The target was a bacterial endonuclease.

Target sequence: MATRDWHLYLIRTDNGTLYTGITTDVERRLAEHQQGGRLAARYLRANLPVELVYSVAIGSRSLATRLEWAVKQLPKSHKEAIVSQSPDSEALRALLKIPADSNAG

Starting binder sequence: GPTVEELMTDEERRLFARTKRERERRFERLVRLREAGASKAEVADAEAKLIFAADDVVTFKKDVRRERAEEAAAQ

In silico complex, binder last:
């Protein structure tokens, strides 16, 4: 059993930007994004409101990283389809044609 | 004490390098869009993605330190 699950997530900004990330703690990561992260000192973007629009538990960091990369390469329309369909890990992997990893050690 | 990069495993170093490269890619894209006179919406989208990518670099290092601290506490 993995000691820590990695999640893949999408956030959407007020201006419609979708951003893909991975984390072991979705709530903590969302709070960091909502606070503007380390870039809060950049005055023009200190208030970039975000909404969590999708998350899914993946498992290993290795698999989550590969899925993150694949999702980042998708056009926005395909990312919006992921949001609306809300696939589980297996469905997401099938959509991206990425087979499951064996357990990462 | 050691730098966070000294605490990284080989796999973490490789992933960190990719995370930094993603930030660079987002910066290069933003520069190209500005030079091409892209719309305000396109520029704002690219700026947001650069902000998130830069924040991912910082977060990666925080995650490494957190993991090392958890490992030490578990001994």
């Amino acid at each position: 059993m993995a000691t820590r699950d990695w999640h893949l997530y999408l956030i959407r900004t007020d201006n419609g930007t979708l951003y893909t990330g991975i984390t072991t703690d979705v709530e903590r990561r969302l709070a960091e994004h909502q606070q503007g992260g380390r870039l809060a000192a950049r005055y023009l973007r200190a208030n970039l409101p975000v909404e969590l629009v999708y998350s899914v538990a993946i498992g290993s960091r290795s698999l989550a990283t590969r899925l993150e990369w694949a999702v980042k390469q998708l056009p926005k329309s395909h990312k919006e389809a992921i949001v609306s369909q809300s696939p589980d890990s297996e469905a997401l992997r099938a959509l991206l044609k990425i087979p499951a990893d064996s357990n990462a050690g | 004490g050691p730098t966070v990069e000294e605490l990284m495993t080989d796999e973490e170093r490789r992933l960190f390098a990719r995370t930094k490269r993603e930030r660079e890619r987002r910066f290069e894209r933003l520069v190209r869009l500005r030079e091409a006179g892209a719309s305000k919406a396109e520029v704002a989208d690219a700026e947001a993605k650069l902000i998130f990518a830069a924040d991912d670099v910082v977060t990666f290092k925080k995650d490494v330190r957190r993991e090392r601290a958890e490992e030490a506490a578990a001994q």

Structures and outcomes alike were computed, with each substitution judged from a predicted complex rather than measured.

## Variant 1: D55S

We began in the binder's second helix, where Asp55 formed a salt bridge with target Arg29. Under D55S, predicted binding was better. Serine hydrogen-bonded to the same arginine, and binder Thr59 gained a hydrogen bond to target Glu32. With binder Asp56 already pairing with Arg29, a second acid may have been unnecessary. This variant became the parent, our best design so far.

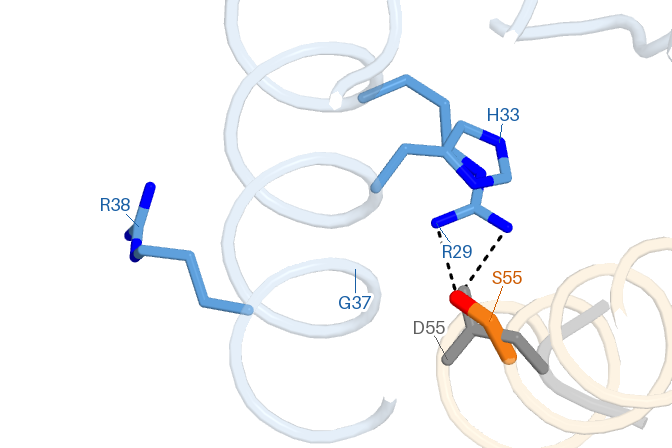
D55S near target Arg29 and His33, with the old side chain gray, the new one orange and target residues blue. Dashes in these pictures mark polar contacts in a single prediction; the text goes by what most predictions agree on, which may be fewer bonds.

## Variant 2: F52M/R66V

Binder Phe52 nestled among target Ile11, Thr13, Tyr19, His33 and Val50, while binder Arg66 lay against target Arg28. Given F52M/R66V, the model expected greatly diminished binding. Methionine reached target Leu48 but lost Thr13 and Val50, and valine made no lasting contact. A flexible chain may have filled the pocket less well than a flat ring, though either substitution could have been responsible.

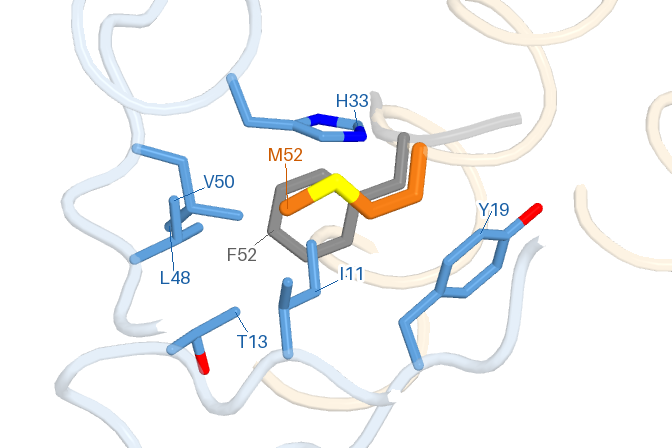
F52M among target Ile11, Thr13, Tyr19, His33, Leu48 and Val50.

## Variant 3: A48I/I51F

Binder Ala48 touched target Thr17 and Leu48, and binder Ile51 touched target Ala40, Leu44 and Leu48. This variant was predicted to bind less tightly than the parent. The new isoleucine kept alanine's partners, while phenylalanine traded target Leu48 for Leu39 and Tyr43. Perhaps this patch had little room for extra bulk.

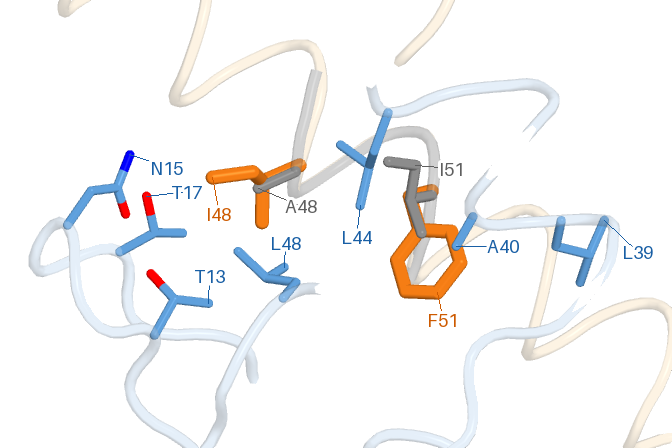
A48I/I51F beside target Thr17, Leu39, Ala40, Leu44 and Leu48.

## Variant 4: R34Q/F52Q

Arg34, in the binder's first helix, had no stable partner on the target, whereas binder Phe52 filled its pocket. The R34Q/F52Q substitutions sharply reduced predicted affinity. The model could not place this binder reliably. Putting a polar amide into a largely hydrophobic site seemed the likelier cause.

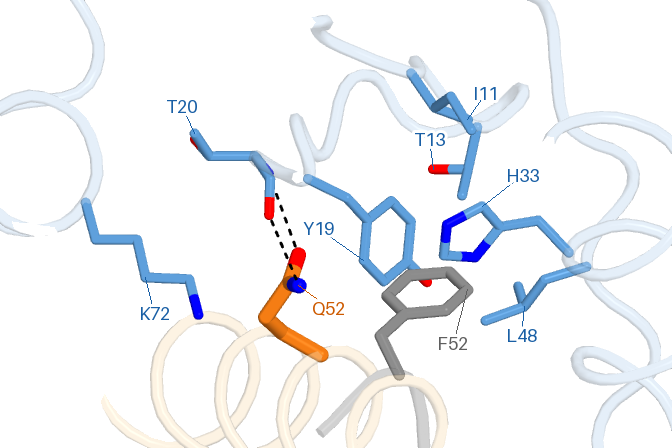
F52Q near target Ile11, Thr13, Tyr19 and His33.

## Variant 5: R66Q

Binder Arg66 rested against target Arg28, despite their shared positive charge. Under R66Q, computed binding was worse. Glutamine removed the like-charge pairing but found no consistent contact. Arginines can stack against one another, and that packing may have outweighed the repulsion.

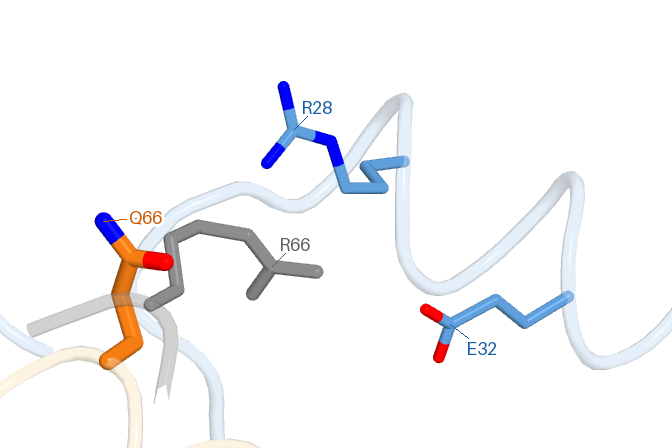
R66Q near target Arg28 and Glu32.

## Variant 6: L15A/D56N

Leu15, in the binder's first helix, touched target Arg61. Binder Asp56 hydrogen-bonded to target Tyr19 and paired with Arg29, while lying near the target's acidic Glu68. Given L15A/D56N, expected binding fell steeply. No dependable binding arrangement emerged. The pair removed both nonpolar bulk and a salt-bridging charge, and their effects could not be separated.

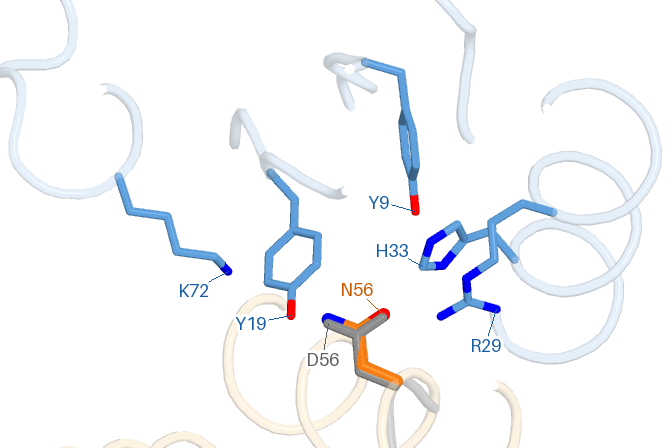
D56N laid onto the parent's pose, near target Tyr19, Arg29 and Lys72.

## Variant 7: D45S/E47W

Binder Asp45 hydrogen-bonded to target Thr17, and binder Glu47 leaned on target Leu44. The variant was modelled as binding far less tightly than the parent. Serine kept the hydrogen bond, and tryptophan spread across target Ala40, Tyr43 and Leu44. However, the binder shifted, and its Ala48 and Ile51 each lost a contact. The large ring may have pushed the helix out of place.

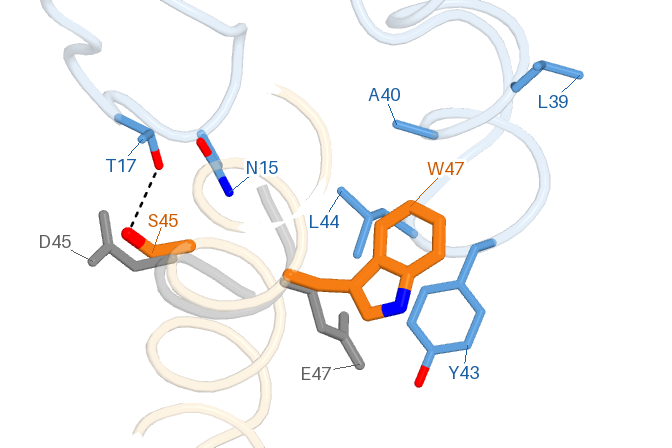
D45S/E47W near target Thr17, Ala40, Tyr43 and Leu44.

## Variant 8: F52L/A53K

Next to the pocket-filling Phe52, binder Ala53 only grazed target Tyr19. The F52L/A53K substitutions greatly lowered predicted affinity. The binder's position became uncertain. Leucine may have underfilled the pocket, or lysine may have crowded a spot where the binder's backbone ran close to the target.

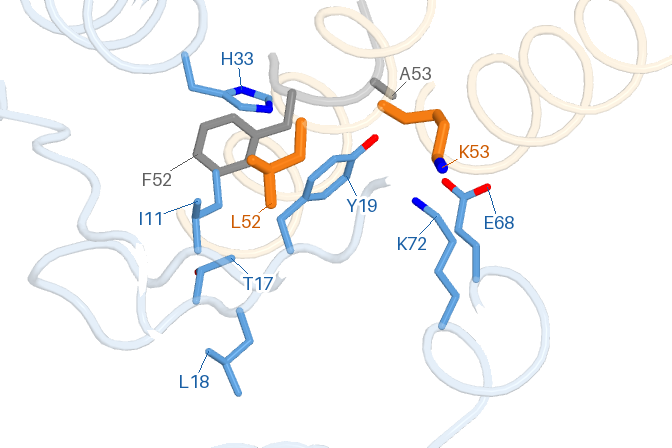
F52L/A53K laid onto the parent's pose, near target Ile11, Tyr19, His33 and Lys72.

## Variant 9: R18E/S55R

Arg18, in the binder's first helix, lay on target Trp69, and binder Ser55 hydrogen-bonded to target Arg29. Under R18E/S55R, predicted binding was worse. Glutamate let go of Trp69, while the new arginine hydrogen-bonded to target His33 and Gly36. Binder Asp56 and Thr59 lost their bonds to Arg29, which paired with binder Asp63 instead. A long, positive side chain may have disrupted that network.

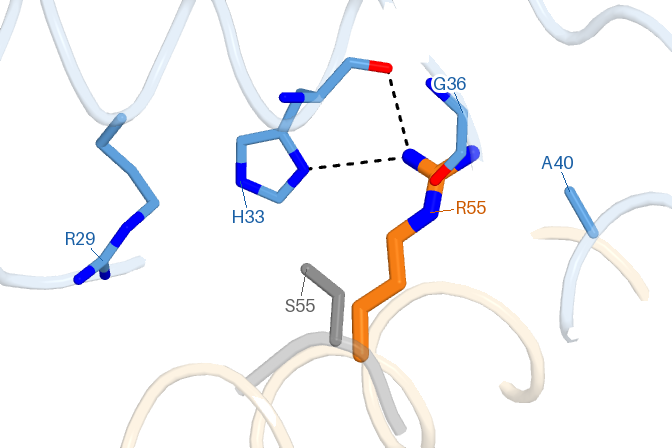
S55R near target Arg29, His33, Gly36 and Ala40.

## Variant 10: L15Q

Binder Leu15 packed against target Arg61. Given L15Q, the model expected diminished binding. Glutamine touched target Thr65 instead, and binder Glu70 lost its salt bridge to target Arg4. The position seemed to prefer a nonpolar side chain, which can lie against the hydrocarbon portions of arginine and threonine.

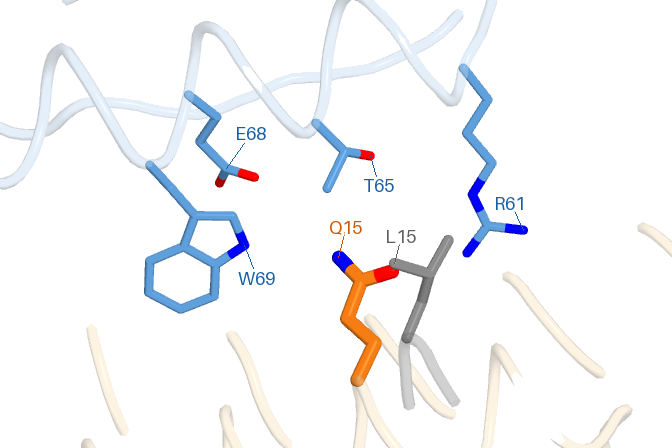
L15Q near target Arg61, Thr65, Glu68 and Trp69.

## Variant 11: E22F/K49F

Glu22, in the binder's first helix, had no regular target partner. Binder Lys49, in the second, touched target Thr17. This variant was predicted to bind more tightly than the parent. Phe22 reached target Tyr19, Trp69 and Lys72, while Phe49 kept Thr17 and added Tyr19. The rings probably buried more surface around that tyrosine, although neither was tested alone. Both were carried into the new parent.

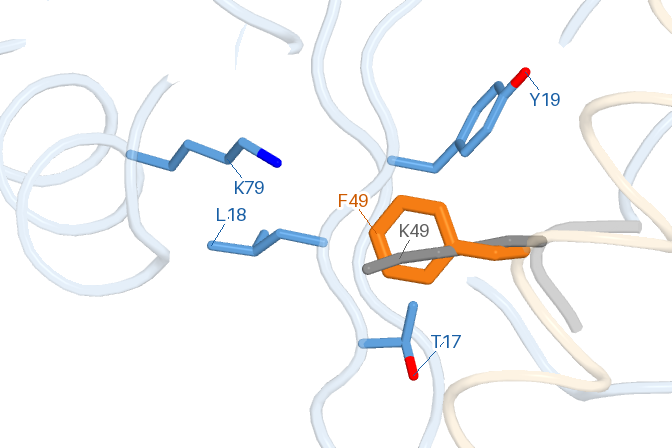
K49F near target Thr17, Leu18, Tyr19 and Lys79.

## Variant 12: L30I/R66Y

Binder Leu30 made no sustained contact with the target, and binder Arg66 still sat against target Arg28. The L30I/R66Y substitutions strongly reduced computed affinity. Neither new residue engaged the target, and binder Ala48 lost target Thr17. Giving up the Arg28 contact was again a plausible cost, but isoleucine could also have disturbed the binder's own packing.

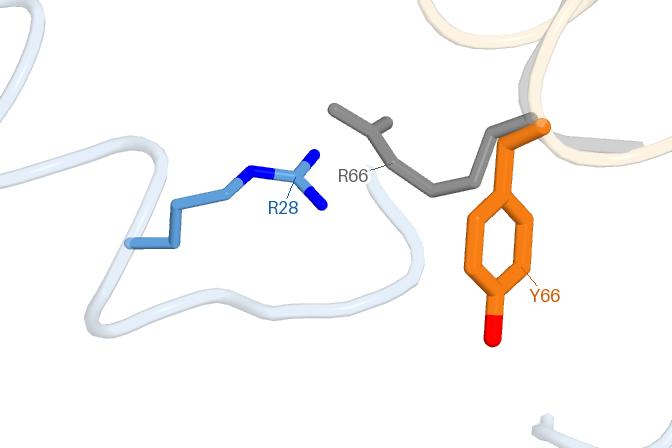
R66Y beside target Arg28.

## Variant 13: R18E/T59S

Binder Arg18 touched target Trp69, while binder Thr59 hydrogen-bonded to target Arg29 and Glu32. Under R18E/T59S, predicted binding was better. Glutamate only brushed Trp69, and serine stayed against Arg29 without either hydrogen bond. Binder Ser55 gained a backbone hydrogen bond to Arg29, perhaps reflecting a closer fit, but the contacts did not clearly explain the gain. Both substitutions entered the parent. R18E had also appeared in variant 9, so S55R now looked the likelier liability there.

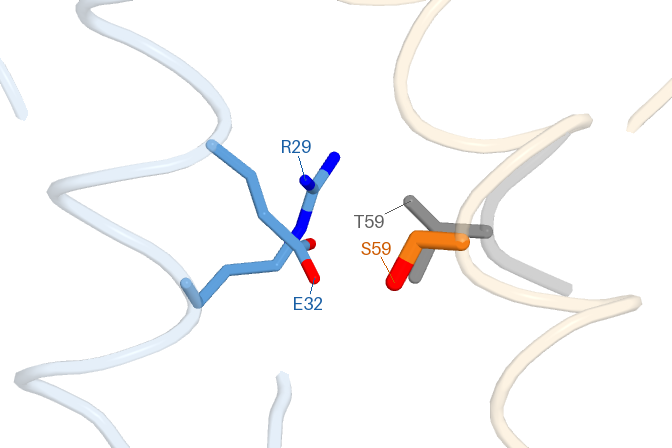
T59S beside target Arg29 and Glu32.

## Variant 14: F60Y/E67D

Binder Phe60 rested on target Arg61, and binder Glu67 had no persistent partner in this parent. Given F60Y/E67D, expected binding was diminished. Tyrosine kept the Arg61 contact, and aspartate formed a salt bridge with target Arg4. Nothing in those contacts accounted for the decline.

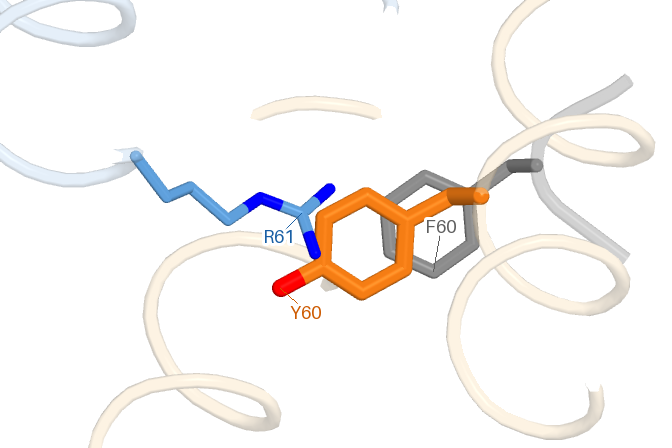
F60Y beside target Arg61.

## Variant 15: L15V

By now, binder Leu15 only skimmed target Arg61 and Thr65. The L15V variant was predicted to bind about as tightly as the parent. Valine settled against Thr65. Taken with the glutamine result, this suggested that nonpolar character mattered more than exact shape. The parent kept its leucine.

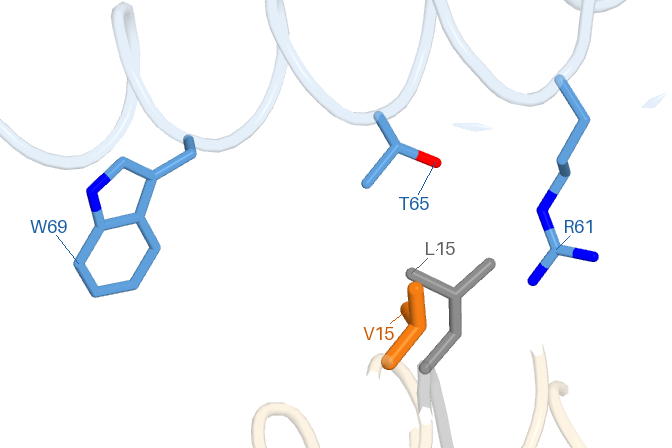
L15V near target Arg61, Thr65 and Trp69.

## Variant 16: E70D

Glu70, near the end of the binder's second helix, made only glancing contact with target Arg4. The E70D substitution was essentially neutral for predicted affinity. Aspartate formed a salt bridge with Arg4, but a charge pair at the interface's edge probably added little in competition with water. The substitution was not kept.

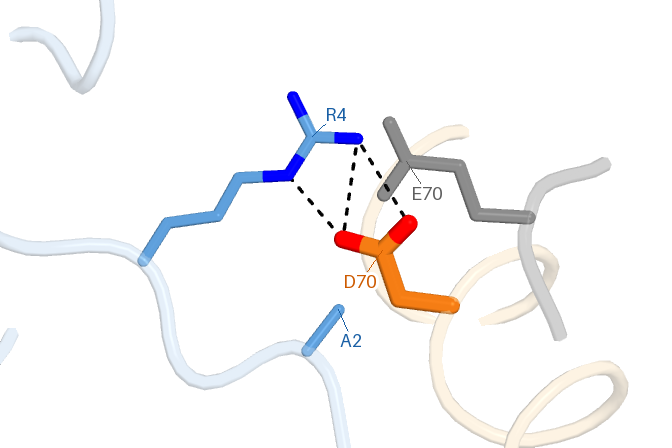
E70D near target Ala2 and Arg4.

## Variant 17: F52Y

Binder Phe52 still sat among target Ile11, Thr13, Tyr19, His33 and Val50. Under F52Y, predicted binding was far worse. Tyrosine kept all those neighbors and added hydrogen bonds to target Tyr19 and the backbone of Leu48, while binder Asp63 lost its salt bridge to target Arg28. With only a hydroxyl added, the likely explanation was that burying it cost more than the new bonds repaid.

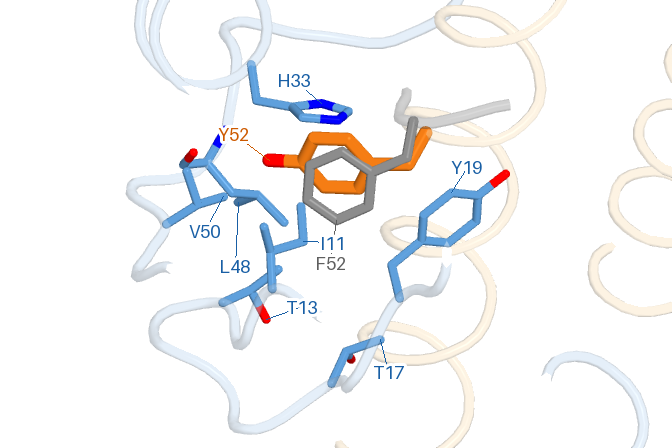
F52Y among target Ile11, Thr13, Tyr19, His33, Leu48 and Val50.

## Variant 18: F49K/S59F

Binder Phe49 covered target Thr17 and Tyr19, and binder Ser59 touched target Arg29. Given F49K/S59F, the model expected much weaker binding. Lysine lost Tyr19 and lay near the target's positively charged Lys79, while the new phenylalanine pressed against target Arg29, Glu32 and His33. Binder Phe22 and Ala53 also lost their contacts with Tyr19. Charge repulsion, crowding or both may have loosened the center of the interface.

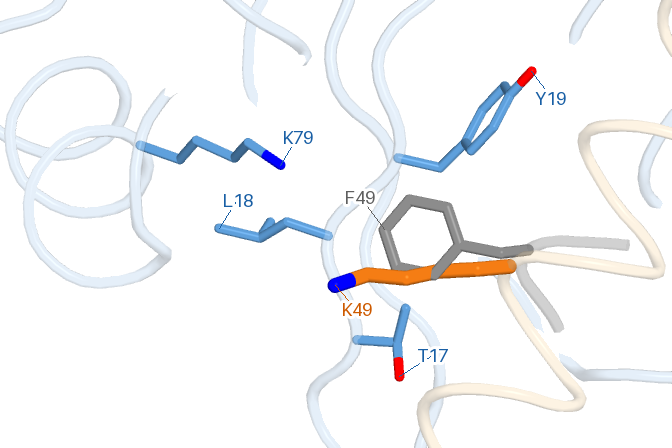
F49K near target Thr17, Leu18, Tyr19 and Lys79.

## What the predictions favored

The best design was variant 13, which carried R18E/E22F/K49F/D55S/T59S. Its interface was modelled with confidence, and its predicted binding was far better than that of the starting binder.

Final binder sequence: GPTVEELMTDEERRLFAETKRFRERRFERLVRLREAGASKAEVADAEAFLIFAASDVVSFKKDVRRERAEEAAAQ

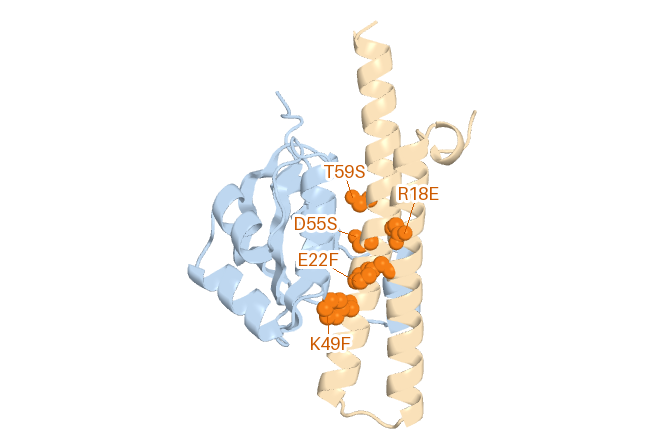
The final complex, with the target pale blue, the binder pale orange and side chains that differ from the start shown as orange spheres.

Above all, the predictions favored phenylalanine at binder position 52, in the pocket lined by target Ile11, Thr13, Tyr19, His33 and Val50. Every variant that replaced it fared far worse, although only tyrosine was tested alone. Around target Tyr19, the preferred design used binder Phe22 and Phe49, a small Ala53, and an acidic Asp56 that also paired with target Arg29 and Lys72.

Facing target Arg29, the model favored small polar residues at binder positions 55 and 59, both serines in the end. Further out, it preferred a nonpolar residue at binder position 15 and arginine at 66, with binder Glu12 and Asp63 supplying salt bridges to target Arg61 and Arg28.

The predictions argued against a polar group at binder position 52 and, less certainly because those substitutions came in pairs, against added bulk at 47, 48, 51, 53, 55 or 59. They also cautioned against trusting a new hydrogen bond or salt bridge on sight, since several appeared without any gain in predicted binding.